The surface this nanobody covers on the DUF718 domain protein of Penicillium digitatum runs from an exposed strand near the N terminus to neighbouring helices that carry both hydrophobic and charged side chains.

Target sequence: MAQPQPRRFAQIVHLKPSAVAAYKECHAKVWPEILQKIKECNIVDYSIYFDNDRTLFATFKYVGTDIEADMESMRSSSKMREWWNMTDGMQVG

Starting binder: EVQLVESGGGLVQAGGSLRLSCAASGSIIHSNTVGWYRQAPGKQRVVVASIGPLGDAEYSNSVKGRFTISRDNAKNTVYLQMNSLKPEDTAVYYCWLLSRRFKFYWGQGTQVTVSS

Here is the predicted structure of the unmutated complex.
């Protein structure tokens, strides 16, 4: 194959009822380092839709050529892990 | 953690059909994009199809119209229905899932061999 096709990914996440207010605050103040790392890992069109209840719909497009390497780079970022440690307590499952 | 187990591969004559299954431990398939790629001998892995949590499917041009990806959330399983098989479809087929923490999970693969 001459070139990989862009691939769209999506995820559904459910918030704990008690975490809705905290999530809205975190989402409004996403750390610039998180946004930069997402871009560095060839992720574009990253958006999160919240249904005003407890459900998040995340979607993004991957436009790189080596998704395993880019995703490993994402996962190895200490700022990404720090962010996830904070937000994991808000989510169910 | 998450285990993905492929099944349904085998030997089939050109023009035939096979249905691959990818069973996952836990309920992670319900909330994430899951897909298939394949690797033919001596070649790089290539994307075949993917399906999102809302049922949106994407296909590579080489399999459009012949392959159908689907999910059964009750069985925590994703399927790849492969019709009109050609010798060039011969490969090991791998199921994959990308988690919310951006970790790829891969199965061990299932061999599909299409004889002419």

Residues are numbered sequentially along each chain, without an antibody scheme. All structures and effects on binding here are computed, not measured.

At the start, the binder's CDR1 pairs backbone to backbone with target strand residues A10 and I12, with CDR2 alongside. CDR3 reaches the helices, setting F102 among target I43, F60, M71, M74 and W84. Each candidate is built on the best design so far, the incumbent, and compared with it.

With Y59L/F104D installed, the nanobody is predicted to be an equivalent binder. Binder position 104 trades packing against target I67 for a salt bridge to R75, but also brings a negative charge near E68, so the effects may cancel. Binder L59 only grazes target Q5. The starting design stays.

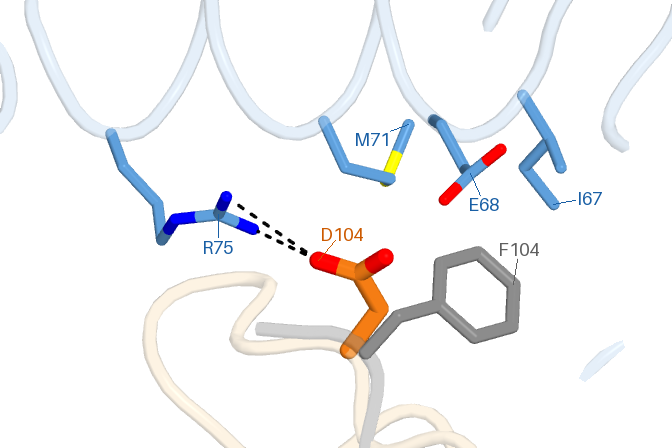
F104D beside target I67, E68, M71 and R75, with the old side chain gray, the new one orange and target residues blue. Throughout, dashed lines are the polar contacts of just the one model drawn; the text follows the consensus of the predictions, so the two can differ.

Swapping in S31E/G52L/F104S gives a stronger predicted binder. In CDR1, E31 keeps its hold on target I12 and adds a hydrogen bond to H14. In CDR2, L52 lies against target R8 and F9, where glycine has no side chain to offer. In CDR3, S104 exchanges contact with target I67 for a hydrogen bond to E68. Any of these may contribute, and all three pass into the new incumbent.

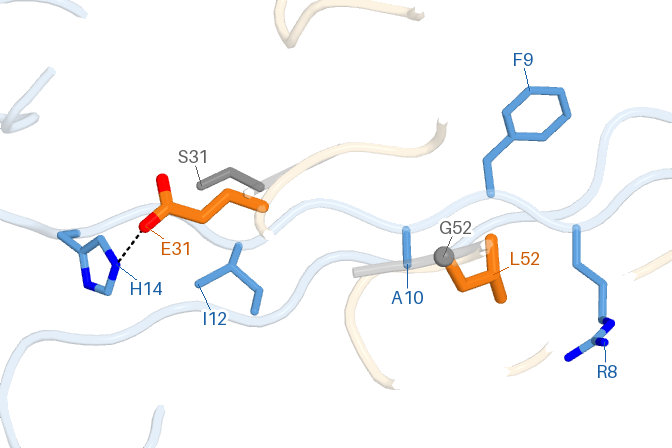
S31E and G52L along target R8, F9, A10, I12 and H14.

In the modelled complex, L98I/F102I/S104E binds far less favorably than the incumbent. Binder I98 still meets target F9, but I102 loses W84 and the backbone hydrogen bond to R75. Binder E104 rests on target M71 instead of bonding to E68. A short, branched residue at 102 and an acid near E68 are both plausible costs.

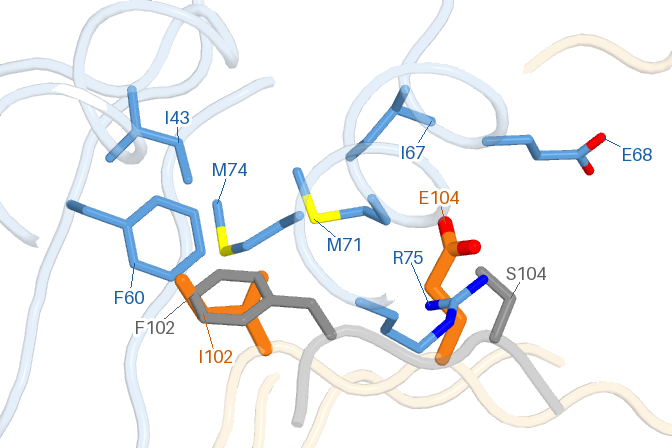
F102I and S104E among target F60, E68, M71, M74 and R75.

If L52W/R101D/F102D is introduced, binding is expected to weaken sharply. The candidate has no reliable pose, so only the old contacts offer clues. Binder D101 would face target D88, turning a salt bridge into repulsion, and D102 would bury a charge in a hydrophobic pocket.

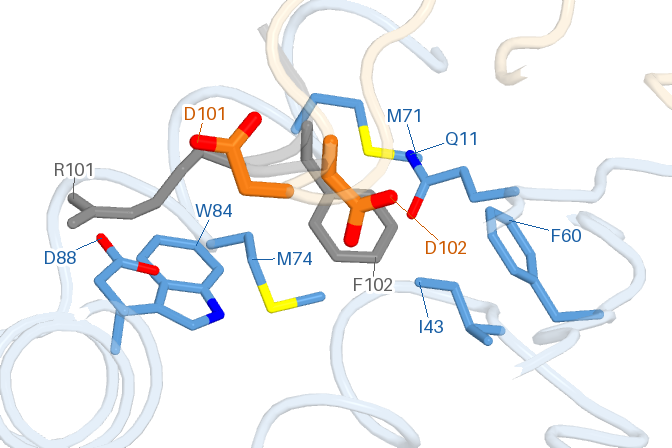
R101D and F102D laid onto the incumbent's pose, near target F60, M71, M74, W84 and D88.

With T33F/W96M/S104K in place, the predicted binder is far inferior. Binder F33 keeps the backbone pairing with target A10 but lacks threonine's hydroxyl for the additional hydrogen bond. Binder M96 loses tryptophan's packing on target F9, and CDR2 loses polar contacts to R8. A salt bridge from binder K104 to target E68 apparently cannot offset this loosening along the strand.

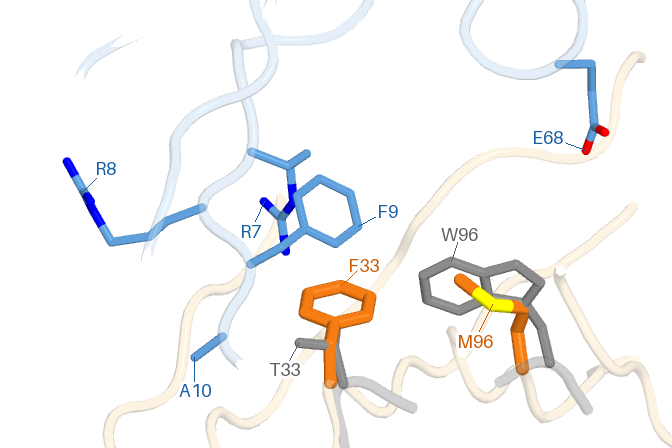
T33F and W96M beside target R8, F9, A10 and E68.

Swapping in F102G/S104K leaves a weaker binder in the prediction. Glycine preserves the backbone hydrogen bond to target R75 but empties the hydrophobic pocket, a likely source of the loss. Binder K104 only brushes target I67 and E68 this time, so its salt bridge is not dependable.

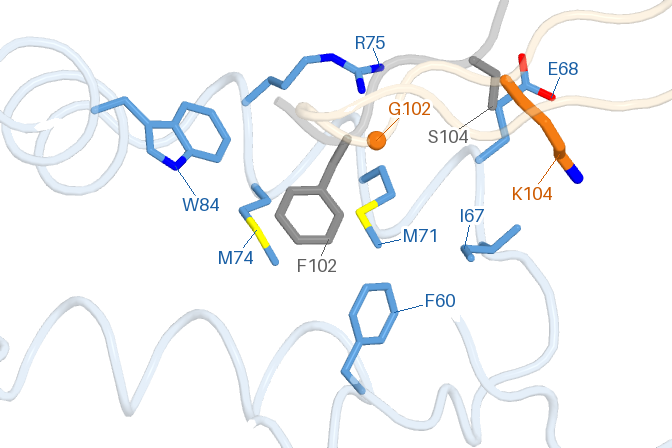
F102G and S104K with target F60, I67, E68, M71, R75 and W84.

In the computed complex, D56S/E58Q/F102Y binds about as favorably as the incumbent. Both CDR2 salt bridges to target R8 disappear, although binder Q58 still bonds to that residue's backbone. Binder Y102 retains the pocket contacts apart from target I43. This suggests that the CDR2 charges are dispensable and the pocket tolerates another aromatic ring. The incumbent stays.

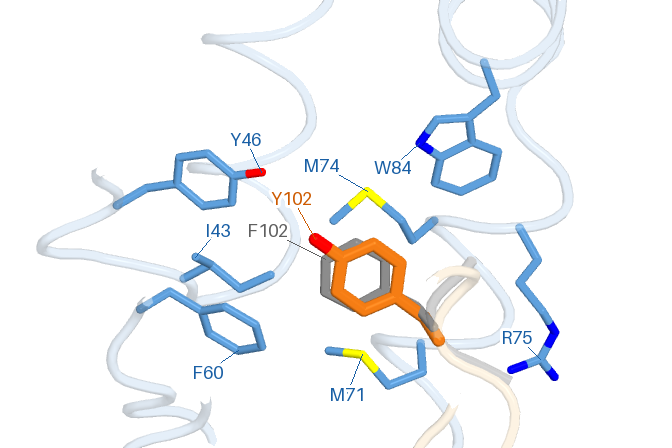
F102Y among target I43, F60, M71, M74 and W84.

If L52R/E58W/R100T is introduced, predicted binding weakens. Binder R52 still lies along the strand, but places a positive charge beside target R8 just as W58 abandons it. In CDR3, the short T100 keeps target Q11 while losing V13 and the hydrogen bonds to Q91 and G93. Either region could account for the decline.

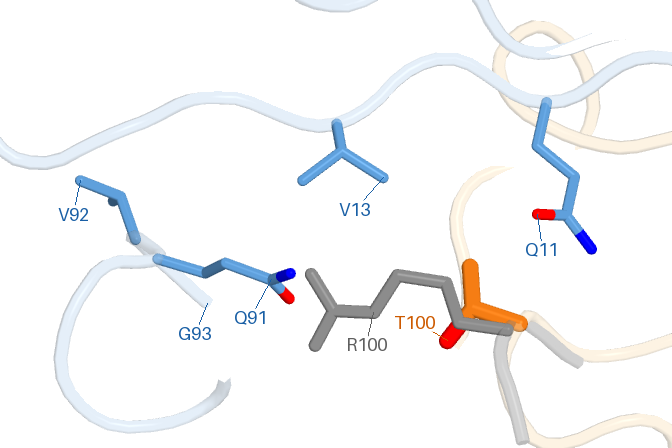
R100T near target Q11, V13, Q91 and G93.

With T33R/S99G/R101G installed, the nanobody is predicted to be a much poorer binder, and no trustworthy pose emerges. In the incumbent, these positions bond to target A10, Q11 and D88 respectively. Arginine may crowd the strand pairing, while two glycines may make CDR3 too flexible.

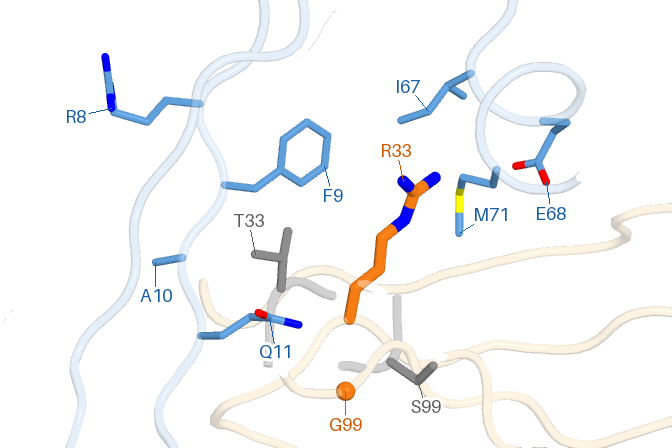
T33R and S99G with target R8, F9, A10 and Q11.

Swapping in E31G/L98E/S104A lowers predicted affinity. Binder G31 keeps only its backbone bond to target I12, and A104 cannot hydrogen bond to target E68. Binder E98 still touches target F9, but a carboxylate probably suits that nonpolar surface poorly. New contacts elsewhere, including binder R100 to target D88, do not make up the difference.

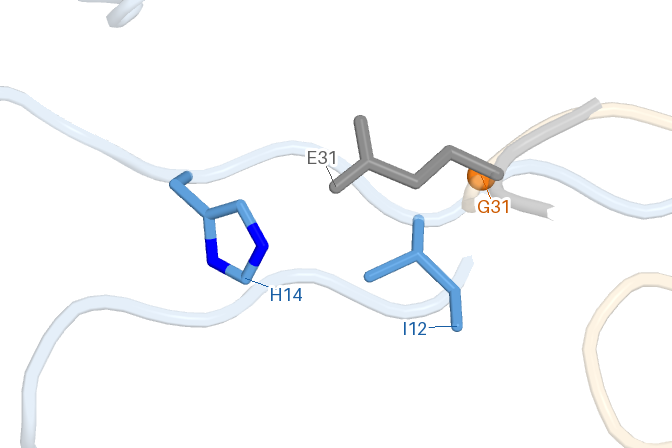
E31G beside target I12 and H14.

In the modelled complex, R101Y/K103E binds about as well as the incumbent. Binder Y101 leans on target W84 and hydrogen bonds to D88, suggesting that a neutral polar ring can do arginine's job. Binder E103 makes little contact with target R75 despite their opposite charges. Neither mutation is kept.

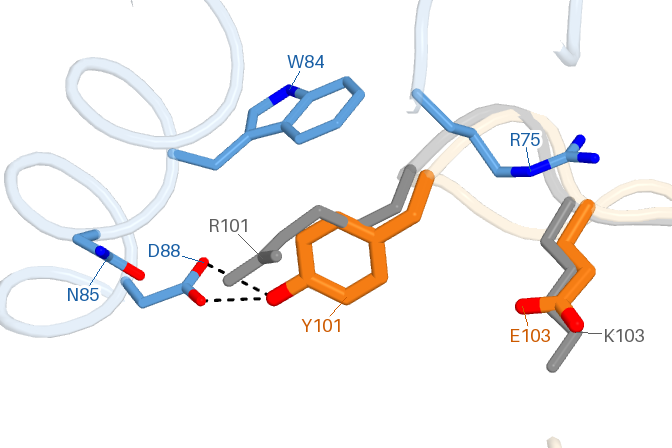
R101Y and K103E near target R75, W84, N85 and D88.

If H30Q/L98I is introduced, binding is expected to stay about the same. Either residue at binder position 30 merely skims target I12. Binder I98 shifts from target F9 to I67 and M71, seemingly trading one hydrophobic contact area for another. The incumbent is unchanged.

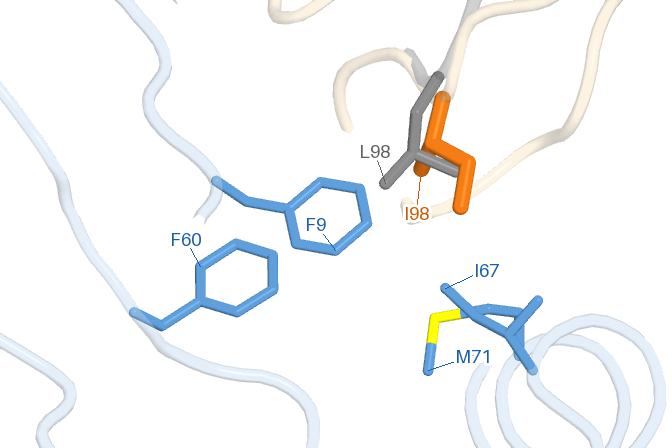
L98I among target F9, F60, I67 and M71.

With L54Y/S104G installed, the predicted binder is equivalent. In CDR2, Y54 settles against target I12 and F57, the latter hardly reached by leucine. Binder G104 gives up the hydrogen bond to target E68. Gain and loss may balance, or both may be small, and neither mutation is carried forward.

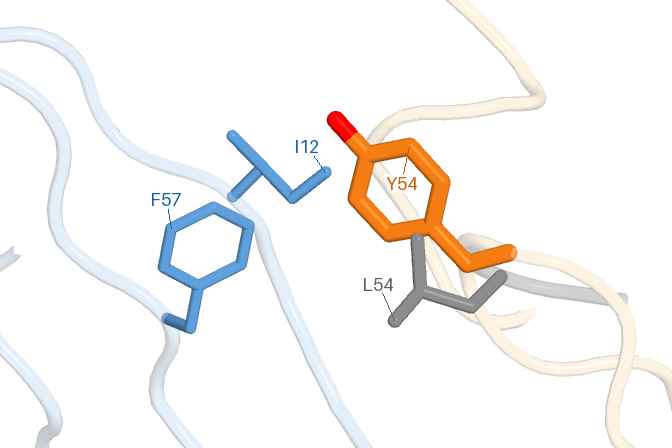
L54Y beside target I12 and F57.

Swapping in D56L/L98F makes the nanobody a stronger predicted binder. Where leucine at 98 meets only target F9, phenylalanine spans F9, F60, I67 and M71, joining strand and helix surfaces. Binder L56 loses the salt bridge to target R8 and finds no lasting replacement. Fuller packing at 98 is therefore the likelier cause, though it is not tested alone. Both mutations enter the incumbent.

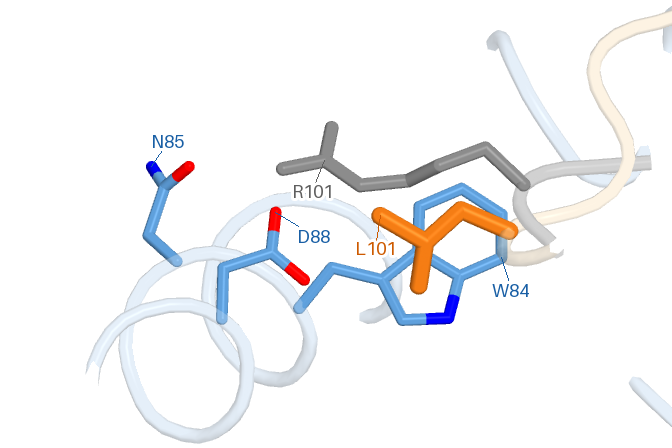
R101L laid onto the earlier design's pose, near target W84, N85 and D88.

That candidate follows one more built on the same earlier incumbent: in the computed complex, T33I/P53F/R101L binds far less favorably, without a dependable pose. Binder I33 lacks the hydroxyl that bonds to target A10, F53 may be too bulky for proline's place against target A10 and I12, and L101 cannot bond to target D88. None of these three is present in the D56L/L98F incumbent.

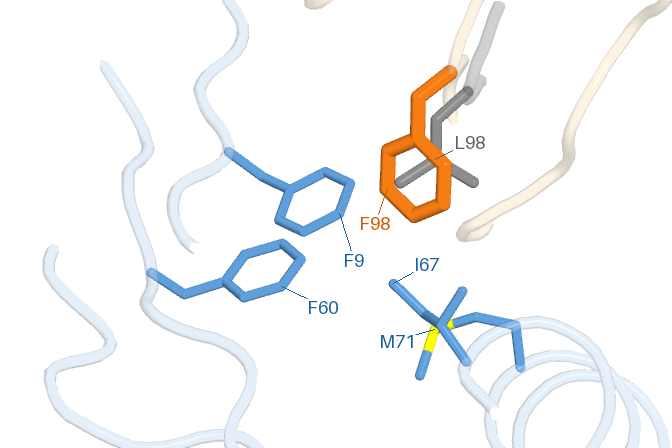
L98F among target F9, F60, I67 and M71.

If I28K/R101H/F102M is introduced into that incumbent, predicted binding improves. Binder H101 keeps contact with target W84 and replaces the salt bridge to D88 with a hydrogen bond. Binder M102 retains target F60, M71 and M74, releases I43 and picks up W84. Its flexible chain may fit better now that binder F98 shares the site. Binder K28 makes no lasting contact, and the contacts do not settle which mutation helps. All three are kept.

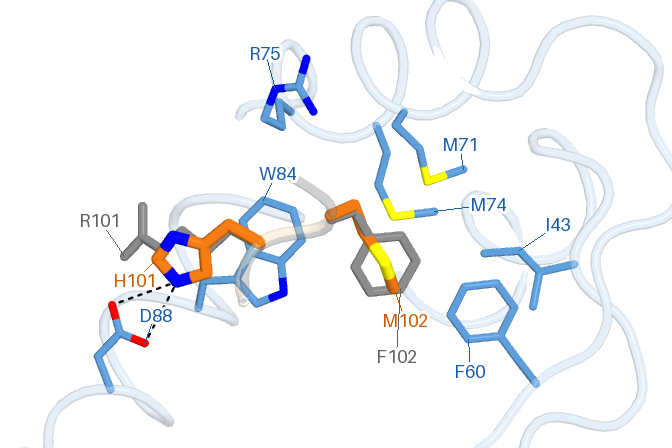
F102M and R101H among target I43, F60, M71, M74, W84 and D88.

The best design overall carries I28K/S31E/G52L/D56L/L98F/R101H/F102M/F104S. It is predicted to bind far better than the start, with a confidently modelled interface.

Final binder: EVQLVESGGGLVQAGGSLRLSCAASGSKIHENTVGWYRQAPGKQRVVVASILPLGLAEYSNSVKGRFTISRDNAKNTVYLQMNSLKPEDTAVYYCWLFSRHMKSYWGQGTQVTVSS

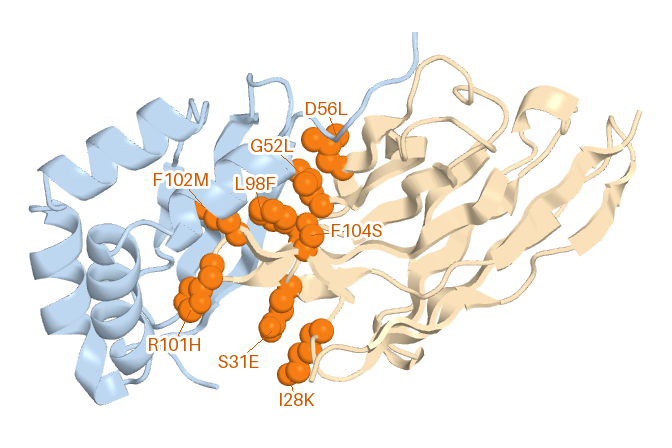
The whole final complex, with the target pale blue, the binder pale orange and side chains that differ from the start as orange spheres.

The predictions favor a binder that pairs with the target's exposed strand and fills the hydrophobic site beside it. Along the strand, they favor E31 reaching target H14, a small hydroxyl-bearing T33 against target A10, and nonpolar L52, P53 and W96 over target R8 to I12. In the hydrophobic site, they favor an aromatic ring at binder 98 and methionine or an aromatic residue at 102. At the rim, binder 101 suits a side chain that both rests on target W84 and bonds to D88, while a long polar R100 reaches target Q91. Binder 56, 103 and 104 appear more forgiving.

The changes to avoid, each inferred from candidates with several mutations, are bulkier replacements for binder T33, acids at 98 or 102, glycine or isoleucine at 102, and residues at 101 that cannot bond to target D88.